# A nanobody interface with MobC

The target was the plasmid mobilization relaxosome protein MobC from Bacteroidales.

Target sequence: MTLTKRISKHGRKPKPEWQRLRNEIKLHLDDGNYAVVKDMAREAGLSLNKFITRAVMGATIRKALTEEEYSMVRSLQGIANNLNQLARCANGMGFDTVASKVDSLLTTTLGLLSKFRM

Starting nanobody, numbered sequentially rather than by an antibody scheme: QVQLQESGGGLVQAGGSLRLSCAGSGRIDSSFLMAWFRQAPGKEREFVSSIRLSNGSTVYRDSVKGRFTIARDNAANAVYLQMNSLKPEDTAVYYCAAVNKDRLEIYWGQGTQVTVSS

In silico complex, binder last:
């Protein structure tokens, strides 16, 4: 997200030189999200800039997946889909033991995928 | 939204028994597969056992076959893992999982510690 500078110059004036707010970030929000953030800042008694700064500095962000990790996630999703289809086919044929083992593989695969939720 | 809560963990001597319970809330129907996973310190979370809710079919990790039994109690909306002949290598945090096979979604409990001393 990119934050656009919206702070009044007067709100920053008493700060020492080394703490001046010199960097600008441009942020685009849809109308609904903008209204929510505006209300949250008002309830906290903060300007939009101060509210957003405090929220970002206190937030925890998960590392973005690499290209290789995204490729692996897509492959695992395909495997999970295929395993589910095989389990349904085996169950429809009355191969209950095979269907159950395939279900356990599906469960393991979905468990692995859950590690990359984001 | 599915929520799961494990209980029944604890400290037990090798050769002993424990019974883990997983209470479920939310929409858990016959399309679900319920499972137990475990995670030892420094290791990846691993599949232990599962039960298909539609017909009661079960699967076990080879290392627990004959010692562990997964069962359901439809009246209590609960799944159990009876663990007999416990070994120190069974020491782990045990997690209950619910798999919605229609949506390919997995839901996790918070985990319960099982510690098996020599």
């Amino acid at each position: 997200m990119t934050l656009t500078k919206r702070i009044s110059k007067h709100g920053r004036k008493p700060k020492p030189e080394w703490q001046r707010l010199r960097n600008e970030i441009k942020l685009h929000l849809d109308d609904g999200n903008y209204a929510v953030v505006k209300d949250m800042a008002r309830e906290a008694g903060l300007s939009l800039n101060k509210f957003i700064t405090r929220a970002v500095m206190g937030a925890t962000i998960r590392k973005a997946l690499t290209e290789e990790e995204y490729s692996m996630v897509r492959s695992l999703q395909g495997i999970a889909n295929n395993l589910n289809q095989l389990a349904r086919c085996a169950n429809g044929m009355g191969f209950d033991t095979v269907a159950s083992k395939v279900d356990s593989l599906l469960t393991t695969t979905l468990g692995l995928l859950s590690k990359f939720r984001m | 939204q599915v929520q799961l809560q494990e209980s029944g963990g604890g400290l037990v001597q090798a050769g002993g028994s424990l019974r883990l319970s997983c209470a479920g809330s939310g929409r858990i129907d016959s399309s679900f597969l319920m499972a137990w996973f475990r995670q030892a310190p420094g290791k990846e979370r691993e599949f232990v056992s599962s039960i298909r809710l539609s017909n009661g079919s079960t699967v076990y990790r080879d290392s627990v076959k004959g010692r562990f039994t997964i069962a359901r109690d439809n009246a209590a909306n609960a799944v159990y893992l009876q663990m007999n002949s416990l070994k120190p290598e069974d020491t782990a945090v045990y997690y209950c999982a619910a798999v919605n096979k229609d949506r390919l979604e997995i839901y996790w409990g918070q985990g319960t510690q099982v510690t098996v001393s020599s």

All structures and binding effects here were computed, and would need confirming by experiment.

## The CDR2 and CDR3 contacts

The first candidate, S50R/V59L, changed the binder's CDR2, where S50 grazed target S104 and V59 rested against target S100 and S104. In this variant, predicted recognition of the target was far poorer. No reliable binding pose emerged, perhaps because arginine needed more room than serine had left.

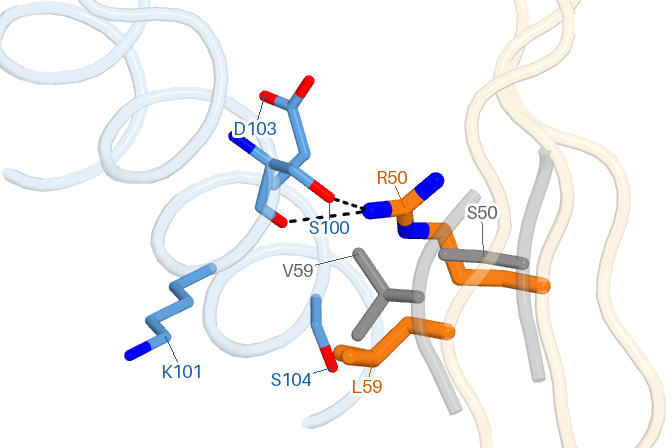
S50R/V59L near target S100 and S104, with old side chains gray, new ones orange and target residues blue. Here and below, any dashes link polar atoms that lie close in one sampled model; the discussion ignores those that don't recur across predictions.

V99I/I106V altered CDR3, where V99 lay against target T107 and I106 against target L110. For this binder, modelled association was strongly disfavored relative to the working design, still the starting sequence. Its placement was uncertain. Both swaps preserved hydrophobic character, so shape may have mattered.

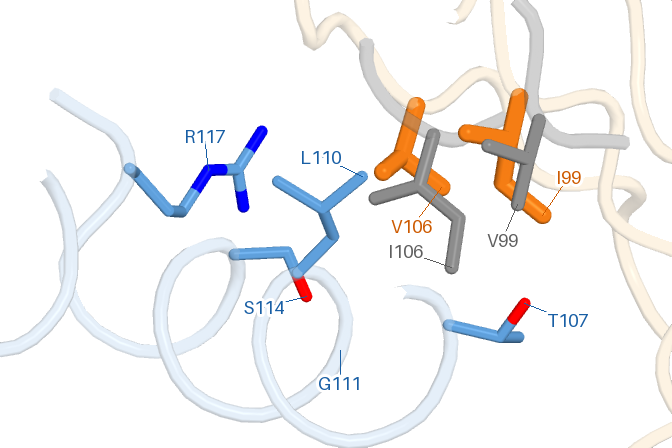
V99I/I106V beside target T107 and L110.

S57L/V99H replaced a serine that brushed target S100 and the valine against target T107. For predicted binding, the pair was highly detrimental. The complex could not be modelled reliably; a polar ring may have fitted poorly in place of valine.

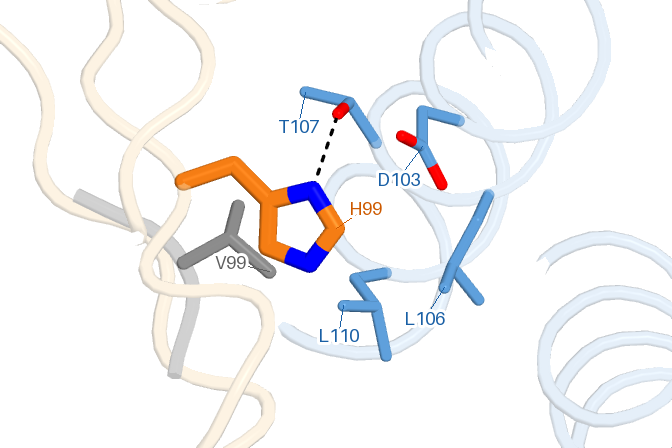
V99H near target D103, L106, T107 and L110.

## Around target D103 and N84

R52N/I106R replaced the isoleucine against target L110 and an arginine that formed a salt bridge with target D103, touched target A99 and hydrogen-bonded to its backbone. The variant was predicted to bind far worse. It had no dependable pose, plausibly because it lost a charge pair and put a charge beside leucine.

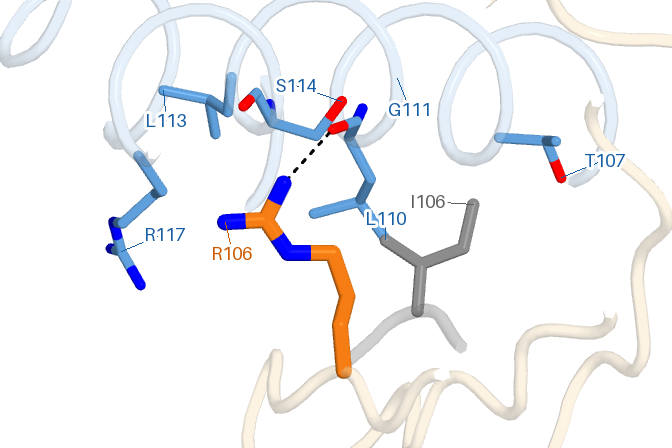
I106R near target L110, S114 and R117.

R52I/K101H changed that arginine along with binder K101, which also paired with target D103 and made a backbone hydrogen bond to target N84. Computed recognition was much poorer. No clear arrangement was found, and the acidic D103 had probably been left without a positive partner.

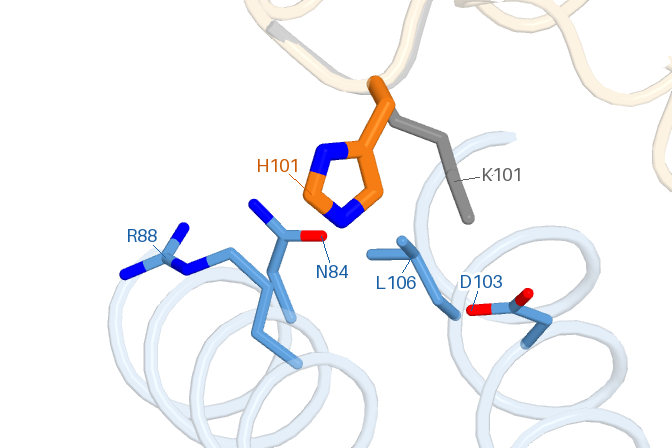
K101H laid onto the earlier pose, near target N84 and D103.

N55S/K101G replaced the same lysine and an asparagine at the fringe of target N91. Predicted association was favored over the working design, and both swaps were carried forward. G101 gave up the salt bridge but kept the backbone bond to target N84, to which binder D102 now also hydrogen-bonded. Binder F47 gained contact with target T107, and R52 met target N91 while losing its bond to A99. Binder V99 and L104 loosened from target T107 and N84, respectively. Glycine's flexibility may have let CDR3 settle differently, though neither swap was tested alone.

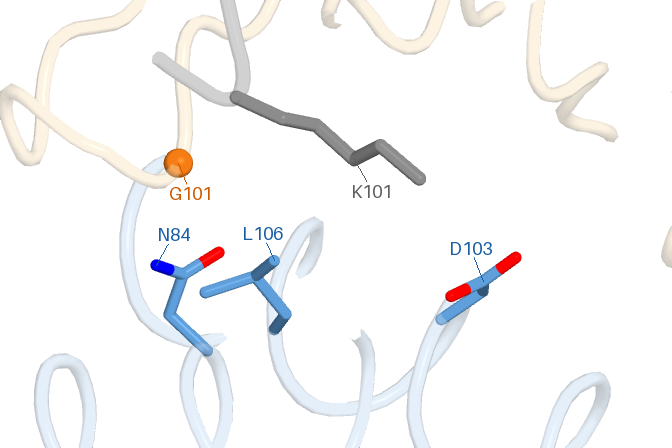
K101G near target N84, D103 and L106.

L33Y/D102Q changed a CDR1 leucine against target D103 and an aspartate that bonded to target N84 and formed a salt bridge with target R88. The pair was strongly detrimental to modelled binding. No trustworthy pose resulted; the lost charge or tyrosine's bulk could have been responsible.

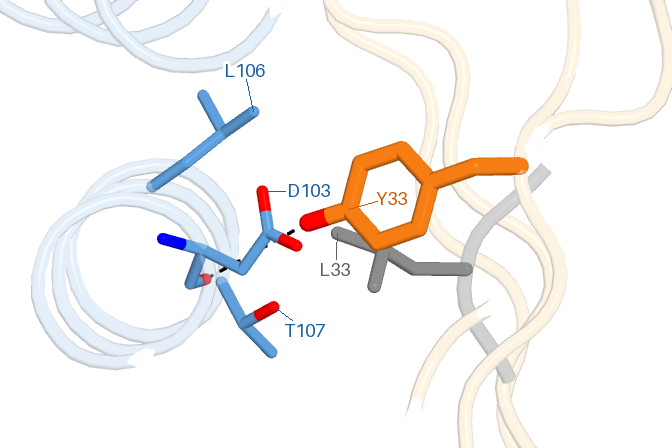
L33Y beside target D103, L106 and T107.

S55F/D102S replaced that aspartate again, together with the serine skimming target N91. This candidate was expected to bind much worse. Its placement was unresolved. Like the preceding candidate, it removed the negative charge facing target R88, suggesting a role for that pairing.

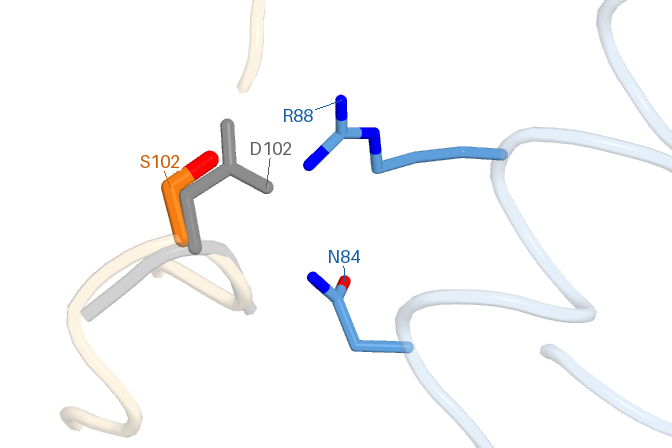
D102S laid onto the earlier pose, beside target N84 and R88.

## The contacts at target L110 and N91

E105P/I106L altered neighbors in CDR3: E105 only brushed target L110, whereas I106 sat against it. Predicted recognition was far poorer. Binder L106 still met L110, but P105 had no consistent contact and the pose shifted. Binder F37 moved from target T107 to L110, G111 and S114, while F47 lost target S104 and R52 lost target N91. Proline's rigidity or leucine's different branching may have displaced the binder.

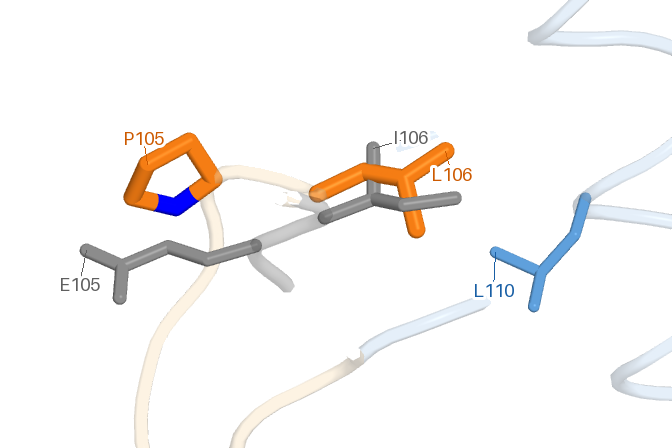
E105P/I106L at target L110, with the old binder laid onto the new pose.

S55N/G101L changed the serine near target N91 and the glycine whose backbone bonded to target N84. Computed association was disfavored relative to the working design. N55 only grazed N91. The backbone bond survived and binder L104 regained contact with N84, but binder D102 lost its bond there. This resembled the starting arrangement, suggesting that a large side chain at 101 hindered the D102 bond.

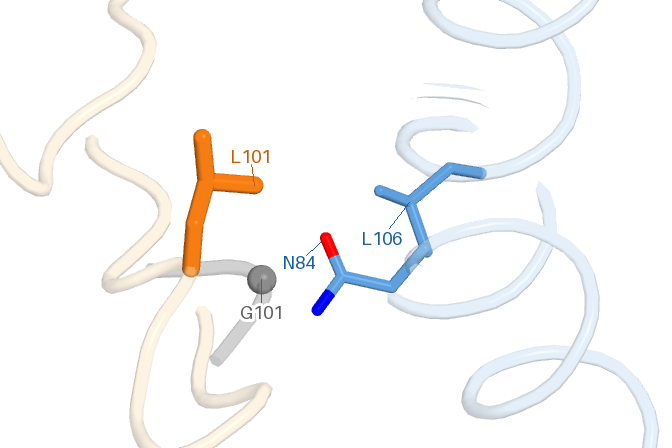
G101L near target N84 and L106.

R52L/V99S replaced the arginine engaging target N91 and D103 and a valine now only lightly touching target T107 and L110. For predicted binding, these swaps were severely detrimental. No convincing complex formed, consistent with leucine being unable to replace the salt bridge, although serine may have contributed.

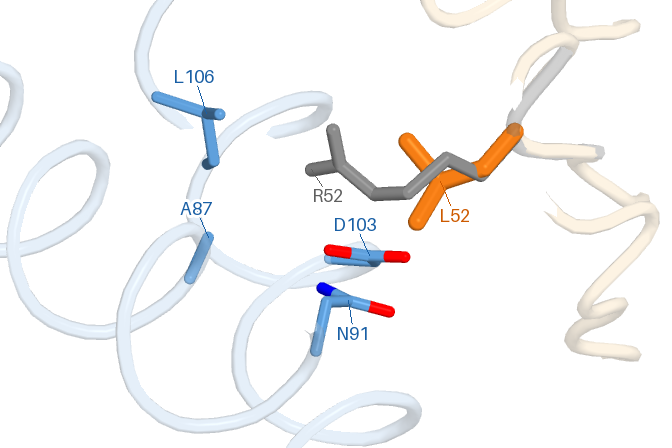
R52L laid onto the earlier pose, near target N91 and D103.

S55N/S57N lengthened CDR2 serines that both skirted target N91, with S57 also near target S100. The variant was predicted to bind better and became the working design. N55 hydrogen-bonded to N91, while N57 lay loosely by target N91, D96 and A99. An amide reaches farther than a hydroxyl, which probably suited this polar patch. N55 had made no such bond in earlier designs, so its surroundings apparently mattered.

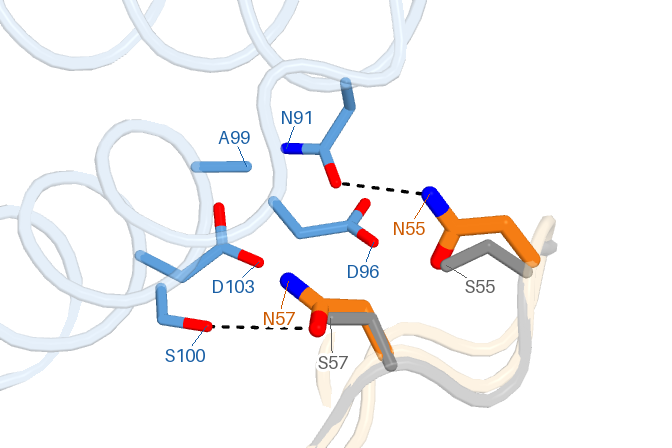
S55N/S57N near target N91, D96 and A99.

## The patches around target S100 and A80

V59I/L104F enlarged the valine against target S100 and the leucine nestled among target A80, N81 and L110. Modelled recognition was much poorer. The binder could not be placed with confidence, possibly because a rigid ring did not fit the leucine's site.

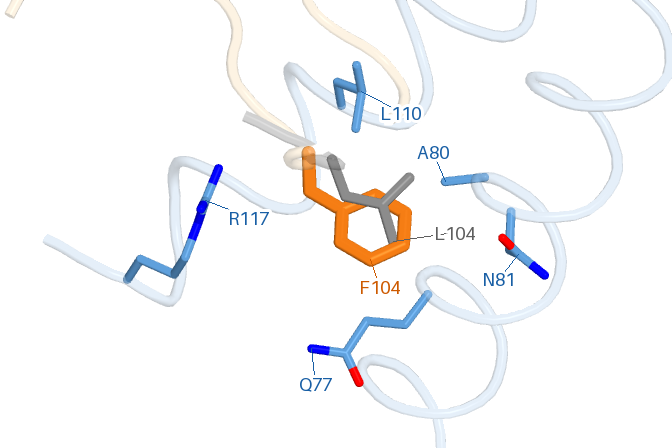
L104F near target A80, N81 and L110.

V59F/E105A changed the same valine and the glutamate at the edge of target L110. Predicted association was favored over the working design, and both swaps were kept. F59 spread across target S100, K101 and S104, while A105 remained peripheral. Binder R52 fitted more closely against target D103, and N57 gained packing and a hydrogen bond with target D96. The ring's broader coverage of the helix was a plausible cause, though removing glutamate may also have helped.

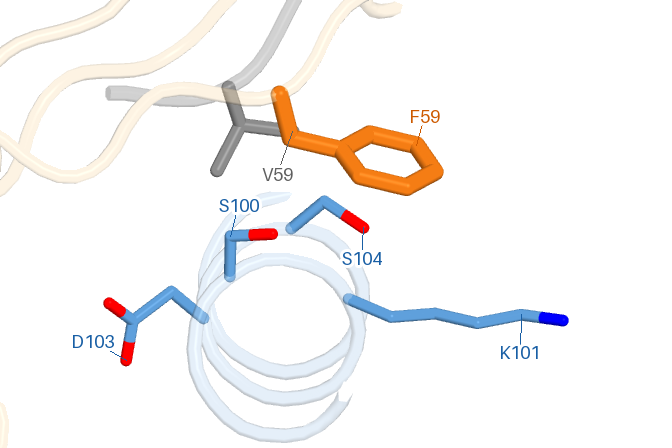
V59F beside target S100, K101 and S104.

N55D/L104Y replaced the asparagine bonded to target N91 and the leucine among target A80, N81 and L110. The pair was highly detrimental to computed binding. No reliable pose remained. An aromatic ring at 104 was again suspect, as was the new charge at 55.

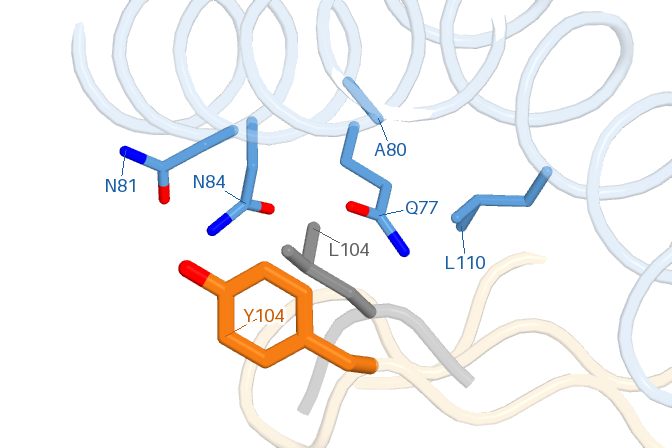
L104Y laid onto the earlier pose, near target A80, N81 and L110.

A35I/F59Y enlarged an alanine just reaching target T107 and added a hydroxyl to the ring covering target S100, K101 and S104. The variant was expected to bind far worse. Its geometry was uncertain; crowding at 35 or the cost of burying a hydroxyl could have explained the loss.

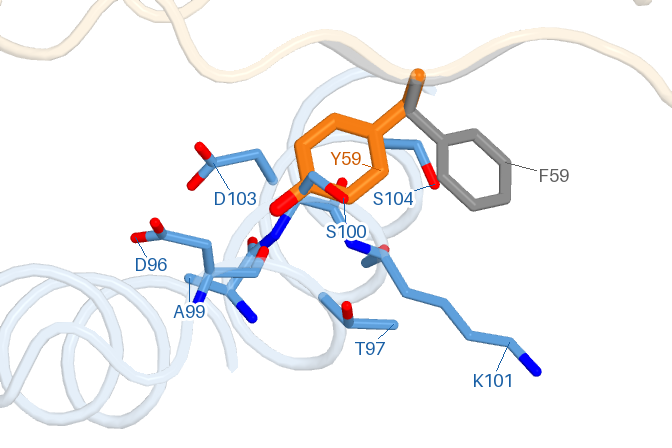
F59Y laid onto the earlier pose, near target S100, K101 and S104.

L33A/L104F shortened the leucine against target D103 and enlarged the one contacting target A80, N81 and L110. Predicted recognition was far poorer. No credible pose emerged, as with every aromatic tried at 104, although lost packing at 33 may also have mattered.

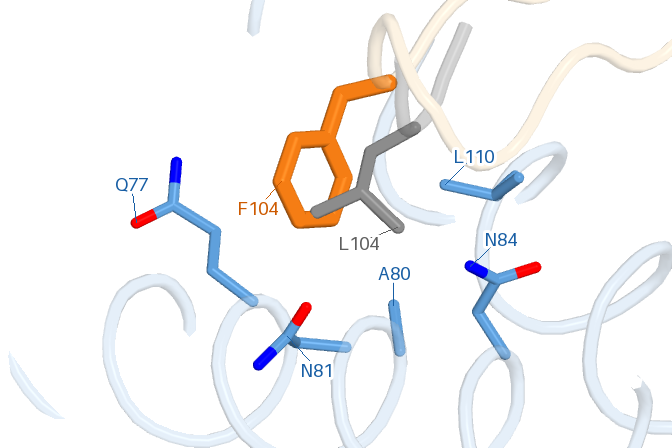
L104F laid onto the earlier pose, near target A80, N81 and L110.

R52D/F59Y reversed the charge of the residue engaging target N91 and D103 and altered the ring over target S100, K101 and S104. Modelled association was strongly disfavored relative to the working design. The binder had no settled placement, and repulsion between the new aspartate and D103 was a likely contributor.

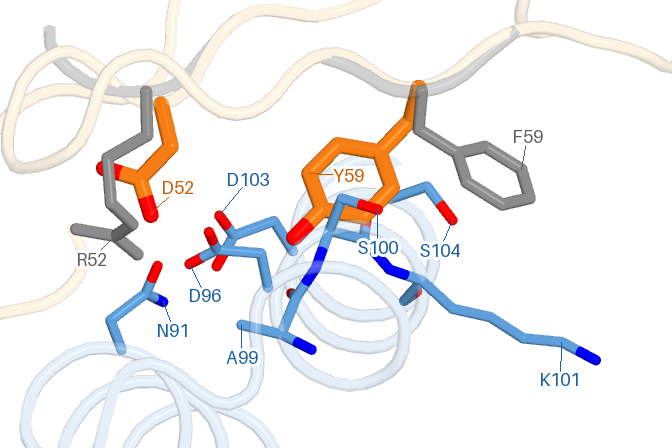
R52D/F59Y laid onto the earlier pose, near target N91, S100 and D103.

## The interface as a whole

The best design was the working design reached with V59F/E105A. It differed from the start by S57N/V59F/K101G/E105A, position 55 having returned to asparagine. It was predicted to bind far better than the start, with a confidently modelled interface.

Final sequence: QVQLQESGGGLVQAGGSLRLSCAGSGRIDSSFLMAWFRQAPGKEREFVSSIRLSNGNTFYRDSVKGRFTIARDNAANAVYLQMNSLKPEDTAVYYCAAVNGDRLAIYWGQGTQVTVSS

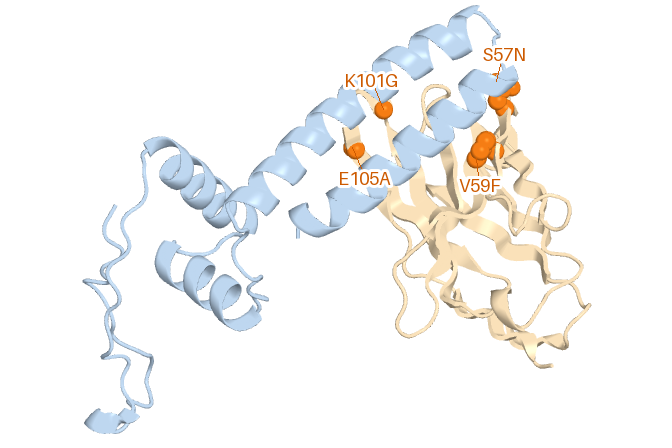
The final complex, with the target pale blue, the binder pale orange and side chains that differ from the start as orange spheres.

The predictions favored a binder that matched the charges on MobC's helices, with arginine at 52 facing target D103 and aspartate at 102 facing target R88 and N84. They also favored glycine at 101, asparagines at 55 and 57 bonding to target N91 and D96, and phenylalanine at 59 together with alanine at 105.

Aliphatic side chains supplied much of the packing: binder L33 against target D103, V99 against target T107, and L104 and I106 around target L110. The framework contributed too, though it was never varied. Binder F37 and F47 met target T107, E44 paired with target K115, and W108 engaged target G111 and S114.

The predictions disfavored designs that replaced binder R52 or D102, put aromatics at 104, tyrosine at 59 or proline at 105, added bulk at 35 or 50, or reshaped L33, V99 or I106. Because the swaps came in pairs, these preferences were firmer for the combinations than for any single residue.